# Reshaping a nanobody against a DUF3768 protein

A phenylalanine projecting from a helix sat at the centre of this binding site, with arginines and a tyrosine on neighbouring turns and the edge of a β-strand nearby. The target was a DUF3768 domain-containing protein from Alphaproteobacteria.

Target sequence: MPKAPKGSKQESCAKTPEEQTLIRIRTLNDHLRQSGQGGRIVITHGVSALGRGAFFQIRYAIAQHTRFTNDNDPHGAHDFGTLAYQNLQILWKIDYYDLEMEYHSIDPANSDITIRVLTIMLASEY

Starting nanobody: QVQLQESGGGLVQAGGSLRLSCAASGSISSLNVMGWYRQAPGKLRELVAAIYGEEWIYYADSVKGRFTISRDNAKNTVYLQMNSLKAEDTAVYYCNAFRIDGNTLEEYWGQGTQVTVSS

This is the structural model for those sequences.
Amino acid sequence: MPKAPKGSKQESCAKTPEEQTLIRIRTLNDHLRQSGQGGRIVITHGVSALGRGAFFQIRYAIAQHTRFTNDNDPHGAHDFGTLAYQNLQILWKIDYYDLEMEYHSIDPANSDITIRVLTIMLASEY
Amino acid sequence: QVQLQESGGGLVQAGGSLRLSCAASGSISSLNVMGWYRQAPGKLRELVAAIYGEEWIYYADSVKGRFTISRDNAKNTVYLQMNSLKAEDTAVYYCNAFRIDGNTLEEYWGQGTQVTVSS
Repeated sequence: MPKAPKGSKQESCAKTPEEQTLIRIRTLNDHLRQSGQGGRIVITHGVSALGRGAFFQIRYAIAQHTRFTNDNDPHGAHDFGTLAYQNLQILWKIDYYDLEMEYHSIDPANSDITIRVLTIMLASEY
Repeated sequence: QVQLQESGGGLVQAGGSLRLSCAASGSISSLNVMGWYRQAPGKLRELVAAIYGEEWIYYADSVKGRFTISRDNAKNTVYLQMNSLKAEDTAVYYCNAFRIDGNTLEEYWGQGTQVTVSS
């Protein structure tokens, strides 16, 4: 019975065009979520009504979010998440629009033709 | 529209002190929350301290008791007094601010100031 090979160098990562596209989308989404740059961040009335201190804590928690799973992030784009704030469930999501805000972008990886919008809301408002 | 300018970084020996400043200018009338983040090479940007109104001050656990954030509303300036500096405090420090305009959140960042703590 042949034994498993010892410690050979792993093949270098080669990324498919589809993986490259996903990584670019994820990078743009993370940039918007973490820094507020590269898109628009909008909040719902329910979140705004919580007050400035509550909103800051929610905004920071969203920026620091790292738990993405197949259930909540099935495509790996980092474009949706939830968190608990006190006894409320907060939801955030990123949507991709064309430059006229009429349809979804045809290419979310291309920031020149995409308006990226992160929306922060109470889960009850979804 | 809003510009944030950091100053006060530099090289300091471990155990020393620095005071960072972040001055806000431009359309600042509703700019409510200001804070300090830092990023060391190869690490994620992390929140260090933040202040809004008279209601709330936050410190990361790694800096509590050593760093103090304060605000001079007349100068639209926030300060970070950094005492008892350690090598692990070495990073680029960024000022951040945000406001809500209607239902839109606007966030602003400075260019960053280097803090280097030599052992």

All structures and outcomes here were predicted rather than measured, so real binding may differ. Numbering runs sequentially along each chain and follows no antibody scheme.

At the start, the binder's V33, L47, A50, W56 and F98 surrounded that phenylalanine, the target's F56. CDR3 paired its backbone with the target strand at I41 and I43, and the binder's E107 formed a salt bridge with the target's R59.

## Y58→V + N103→G

The binder's Y58, in CDR2, had no stable contact, while N103, in CDR3, made a backbone hydrogen bond with the target's I43. Replacing both gave a predicted gain, and this design became the running best. V58 now lay against the target's F56, and G103 kept the backbone bond, which needs no side chain. Extra hydrophobic cover for the ring or an easier loop turn may have helped, but neither change was tested alone.

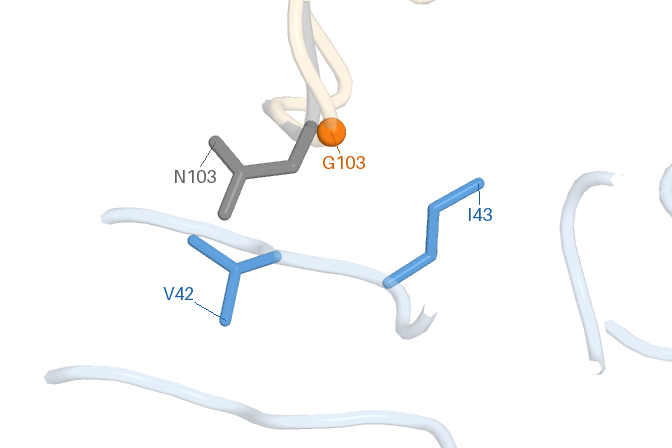
N103→G beside the target's V42 and I43, with the old side chain gray, the new residue orange and the target's residues blue. The close-ups each come from a single predicted structure, whose polar contacts are dashed; some don't hold up in repeat predictions, and the text doesn't count them.

## F98→E + L105→F

In CDR3, F98 rested on the target's F55 and F56. L105 paired its backbone with the target's I41 and packed against I41, F55 and R59. This design came out far behind in the prediction. It could not be placed reliably on the target, leaving no new contacts to interpret. A rigid ring at 105 might have crowded the strand pairing, though its effect could not be separated from that of the new charge.

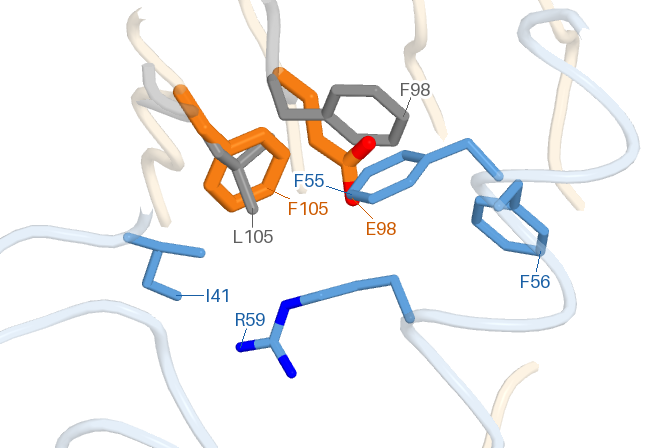
F98→E + L105→F laid onto the earlier pose, with the target's I41, F55, F56 and R59.

## T104→D + L105→R

The binder's T104 only grazed the target's I41, whereas L105 was seated against it and F55. The predicted loss was large, and no dependable binding geometry emerged. Charged groups are costly to strip of water, so placing them beside this hydrophobic patch was a plausible cause.

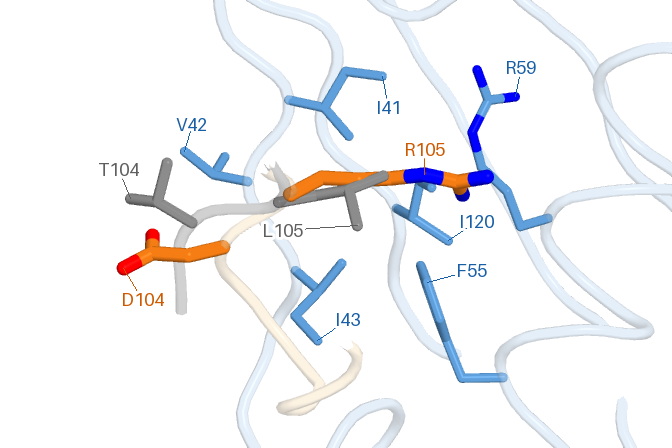
T104→D + L105→R superimposed on the earlier pose, near the target's I41, V42, I43, F55 and R59.

## A50→G + Y108→E

A50, in CDR2, touched the target's F56, and Y108, in CDR3, had no consistent partner. The pair fell far behind the running best in the prediction. G50 hardly reached the ring. Elsewhere, the binder's L105 lost the target's R59, and E107 lost its backbone hydrogen bond to the target's Q37. Removing the methyl probably left a gap, although the glutamate may also have disturbed CDR3.

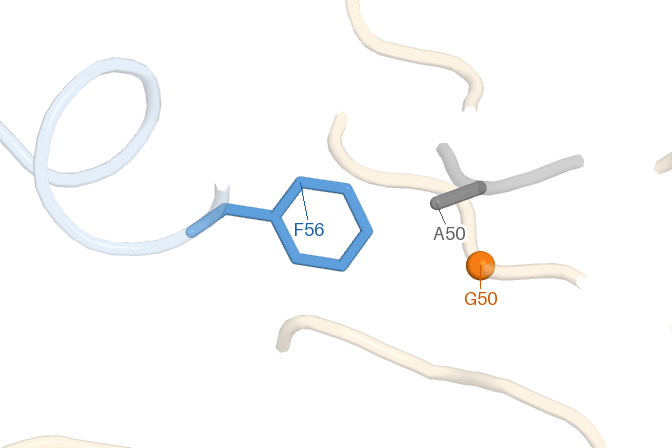
A50→G next to the target's F56.

## F98→M + L105→M

Methionines replaced the binder's F98, which lay on the target's F55 and F56, and L105, which met the target's I41, F55 and R59. A large predicted loss followed, with no trustworthy placement of the nanobody. Hydrophobicity alone was apparently insufficient, and shape or flexibility may have mattered at either position.

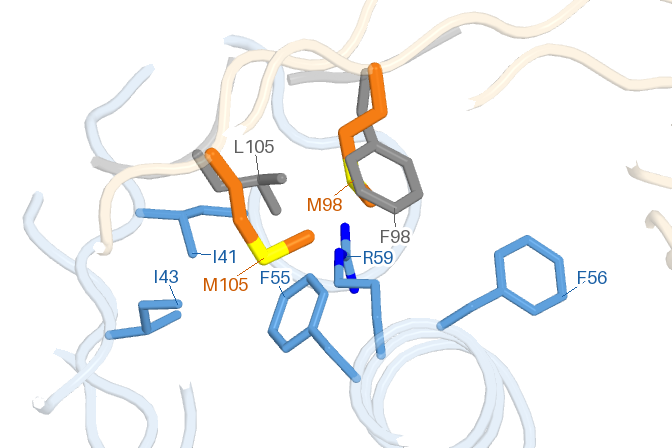
F98→M + L105→M laid onto the earlier pose, among the target's I41, I43, F55, F56 and R59.

## L105→V

Here the binder's L105, paired with the target's I41 and reaching to F55 and R59, was changed alone. Valine came out ahead in the prediction and was carried forward. It kept the backbone bond and packed against the target's I41, I43 and F55, no longer touching R59. Short, β-branched residues favor an extended backbone, which likely suited this stretch.

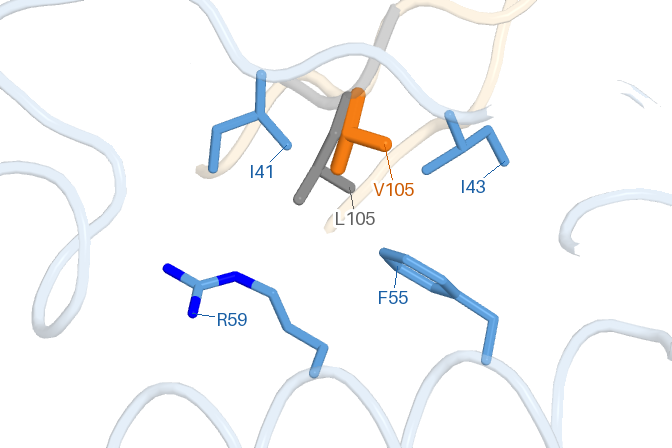
L105→V with the target's I41, I43, F55 and R59.

## L31→D + F98→E

L31, in CDR1, had no lasting contact, and the binder's F98 still lay against the target's F55 and F56. The result was a predicted gain and a new running best. D31 settled against the target's R52 and made a backbone hydrogen bond to it, while E98 formed a salt bridge with the target's R59.

The nanobody also shifted. Its V33 reached the target's Y60, its Y37 moved from Y60 to S35, its L44 met H31, and its N32 let go of R52. Acids plausibly suited a face bearing these arginines, though the credit could not be divided. F98→E had been part of a large loss alongside L105→F, so that result had not ruled out glutamate here.

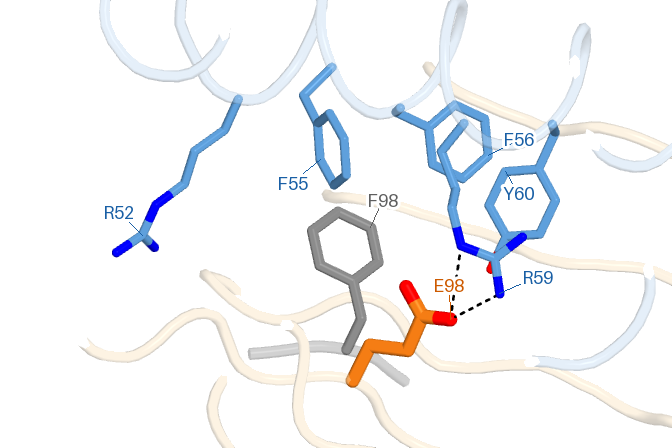
F98→E with the target's R52, F55, F56, R59 and Y60.

## D31→L + Y52→T

The binder's D31 held the target's R52, and Y52, in CDR2, spread across the target's R52, G53 and F56. Changing both put the design far behind in the prediction. L31 found no stable partner and T52 touched only F56, although the binder's N32 returned to R52. Both changed positions had abandoned that arginine, which probably contributed.

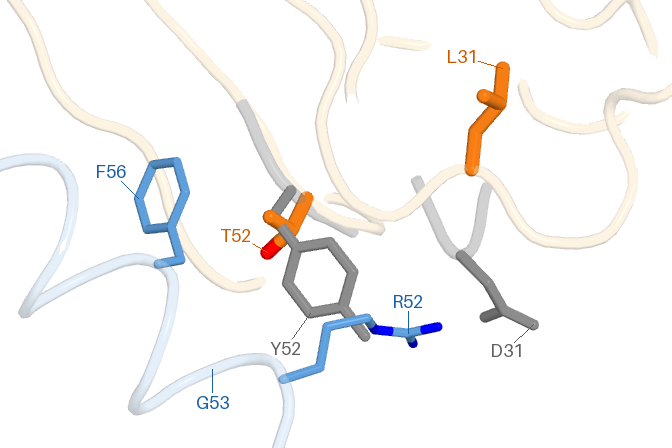
D31→L + Y52→T beside the target's R52, G53 and F56.

## W56→M

The binder's W56, in CDR2, covered the target's G53, F56 and Q57. With methionine the prediction was about level, and the running best kept tryptophan. M56 touched the same residues, suggesting that a long nonpolar side chain could do this job without a ring.

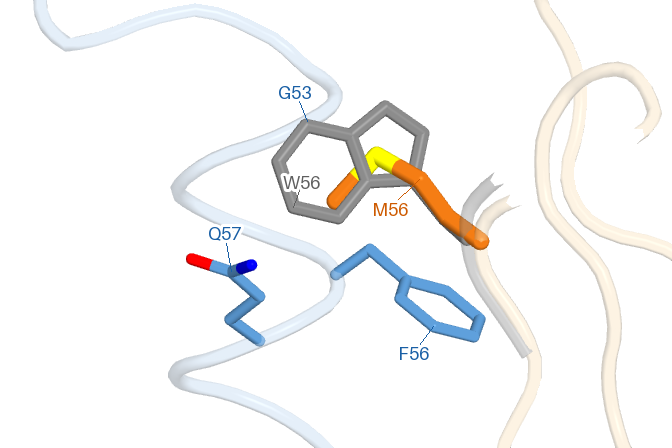
W56→M with the target's G53, F56 and Q57.

## Y52→F + V105→M

The binder's Y52 lay over the target's R52, G53 and F56, and its V105 sat against I41 and F55. This design came out behind in the prediction. F52 kept the tyrosine's partners. M105 retained the backbone bond but traded the target's F55 for R59, which lost its salt bridge to the binder's E107. The longer side chain may have intruded there, outweighing new contacts from the binder's E98 and T104 to the target's Y60 and V42.

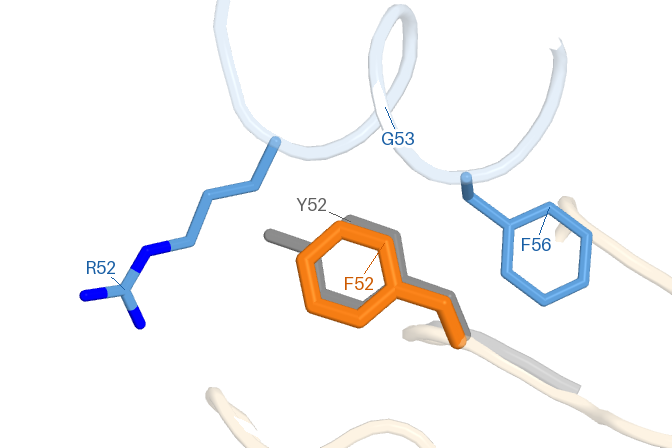
Y52→F against the target's R52, G53 and F56.

## V105→M

The same valine, on the target's I41 and F55, was next replaced by itself. That brought a predicted loss. M105 kept those contacts and added the target's R59, and the binder's E98 gained a hydrogen bond to Y60. However, the binder's R45 lost its hydrogen bond to the target's Q37, its A50 left F56, and its W56 left G53. Extra length at 105 seemed to unsettle the wider interface, and could have accounted for the preceding loss too.

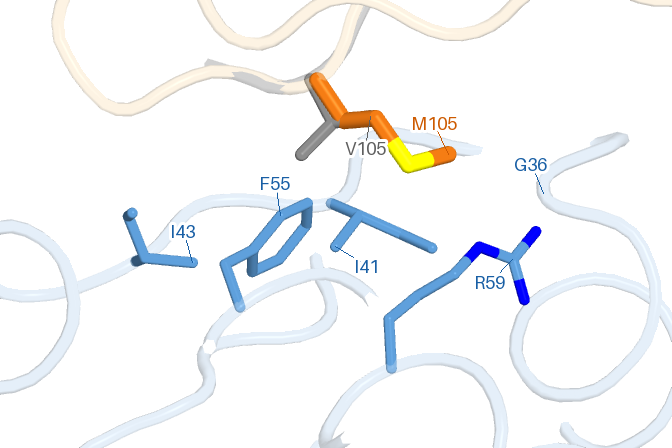
V105→M among the target's G36, I41, I43, F55 and R59.

## Y52→F + G103→A

These changes removed the hydroxyl from the binder's Y52, on the target's R52, G53 and F56, and added a methyl to its G103, paired with the target's I43. The prediction placed the design behind the running best. Both positions kept their partners, so the contacts did not explain the loss. Either the hydroxyl or glycine's backbone freedom may have mattered.

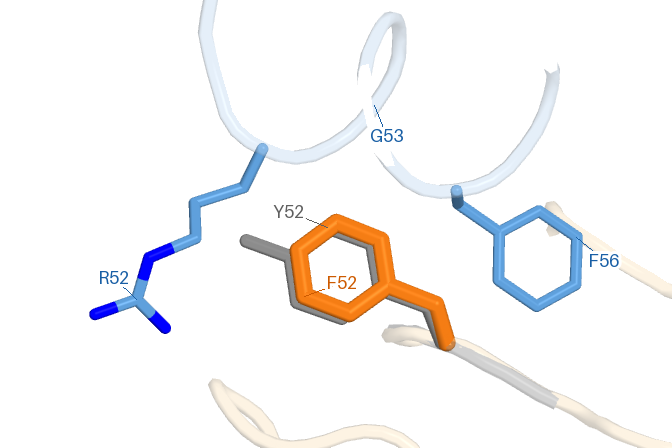
Y52→F with the target's R52, G53 and F56.

## V33→L

V33, in CDR1, touched both F56 and Y60 of the target. Adding a single carbon produced a large predicted loss. L33 held only F56, the binder's A50 lost both rings, and its W56 exchanged the target's G53 for Y60. Leucine was probably too bulky for this snug spot and pushed the surfaces apart.

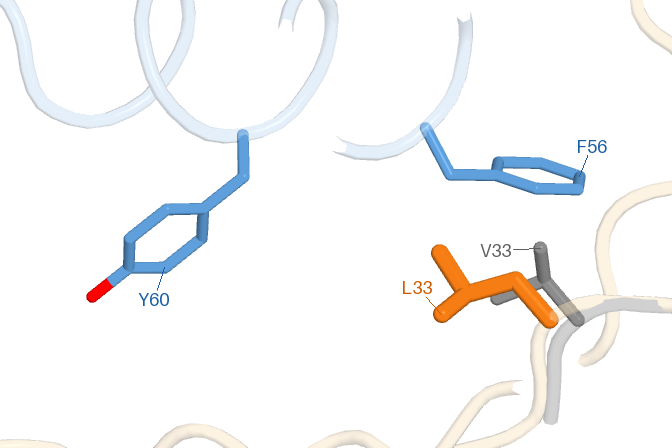
V33→L beside the target's F56 and Y60.

## Y52→Q + Y59→D

In CDR2, Y52 covered the target's R52, G53 and F56, while Y59 made a backbone hydrogen bond to the target's Q64. Without these tyrosines the design fell far behind in the prediction. Neither Q52 nor the binder's W56 reached the target's G53, and D59 only brushed Q64. A broad ring may fit best over the flat patch that glycine leaves on a helix, though the lost hydrogen bond could also have counted.

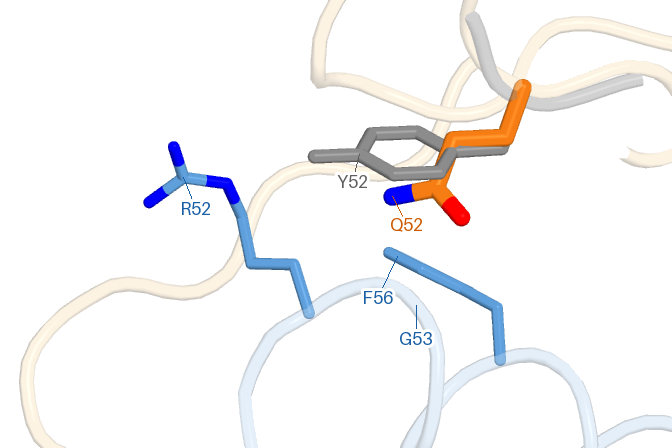
Y52→Q near the target's R52, G53 and F56.

## V33→E + A50→L

The binder's V33 and A50 each nestled against the target's F56 and Y60. Replacing them together gave a large predicted loss. E33 touched only F56, L50 scarcely met Y60, and the framework's L44 and R45 lost their packing against the target's H31 and Q37. Crowding was again a likely cause, perhaps compounded by a partly buried charge.

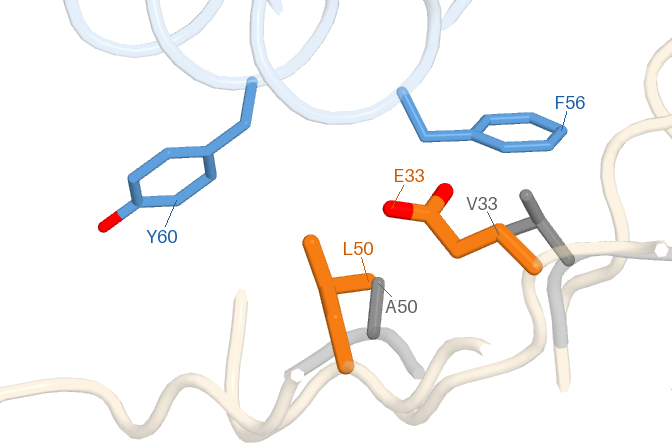
V33→E + A50→L with the target's F56 and Y60.

## The final design: L31→D + Y58→V + F98→E + N103→G + L105→V

The overall best was the design completed by L31→D + F98→E. It came out far ahead of the start in the prediction, with a confidently modelled interface.

Final sequence: QVQLQESGGGLVQAGGSLRLSCAASGSISSDNVMGWYRQAPGKLRELVAAIYGEEWIVYADSVKGRFTISRDNAKNTVYLQMNSLKAEDTAVYYCNAERIDGGTVEEYWGQGTQVTVSS

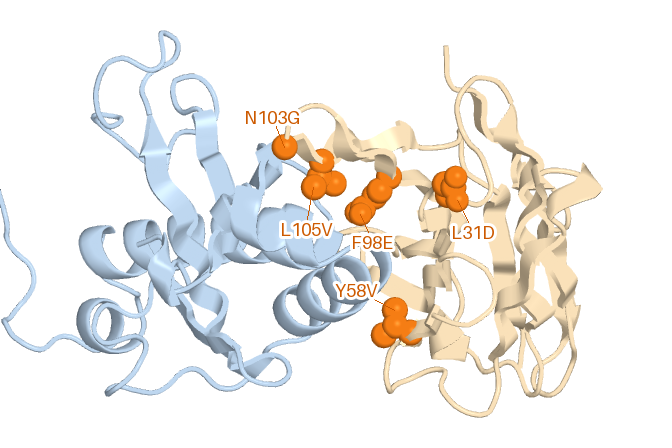
The whole final complex, with the target pale blue, the binder pale orange and the side chains that differ from the start as orange spheres.

Around the target's F56 and Y60, the predictions favored small hydrophobic side chains: the binder's V33, A50 and V58. Broader cover came from the binder's Y52 and from tryptophan or methionine at 56. Along the target's I41 and I43, they favored backbone pairing through glycine at binder position 103 and a compact valine at 105. The target's arginines were best met by acids, with the binder's D31 at R52 and its E98 and E107 at R59.

The clearest things to avoid were extra bulk at binder position 33 and a long side chain at 105. The predictions also disfavored every design that resized the binder's A50 or replaced its Y52, although those changes were only ever tried alongside others.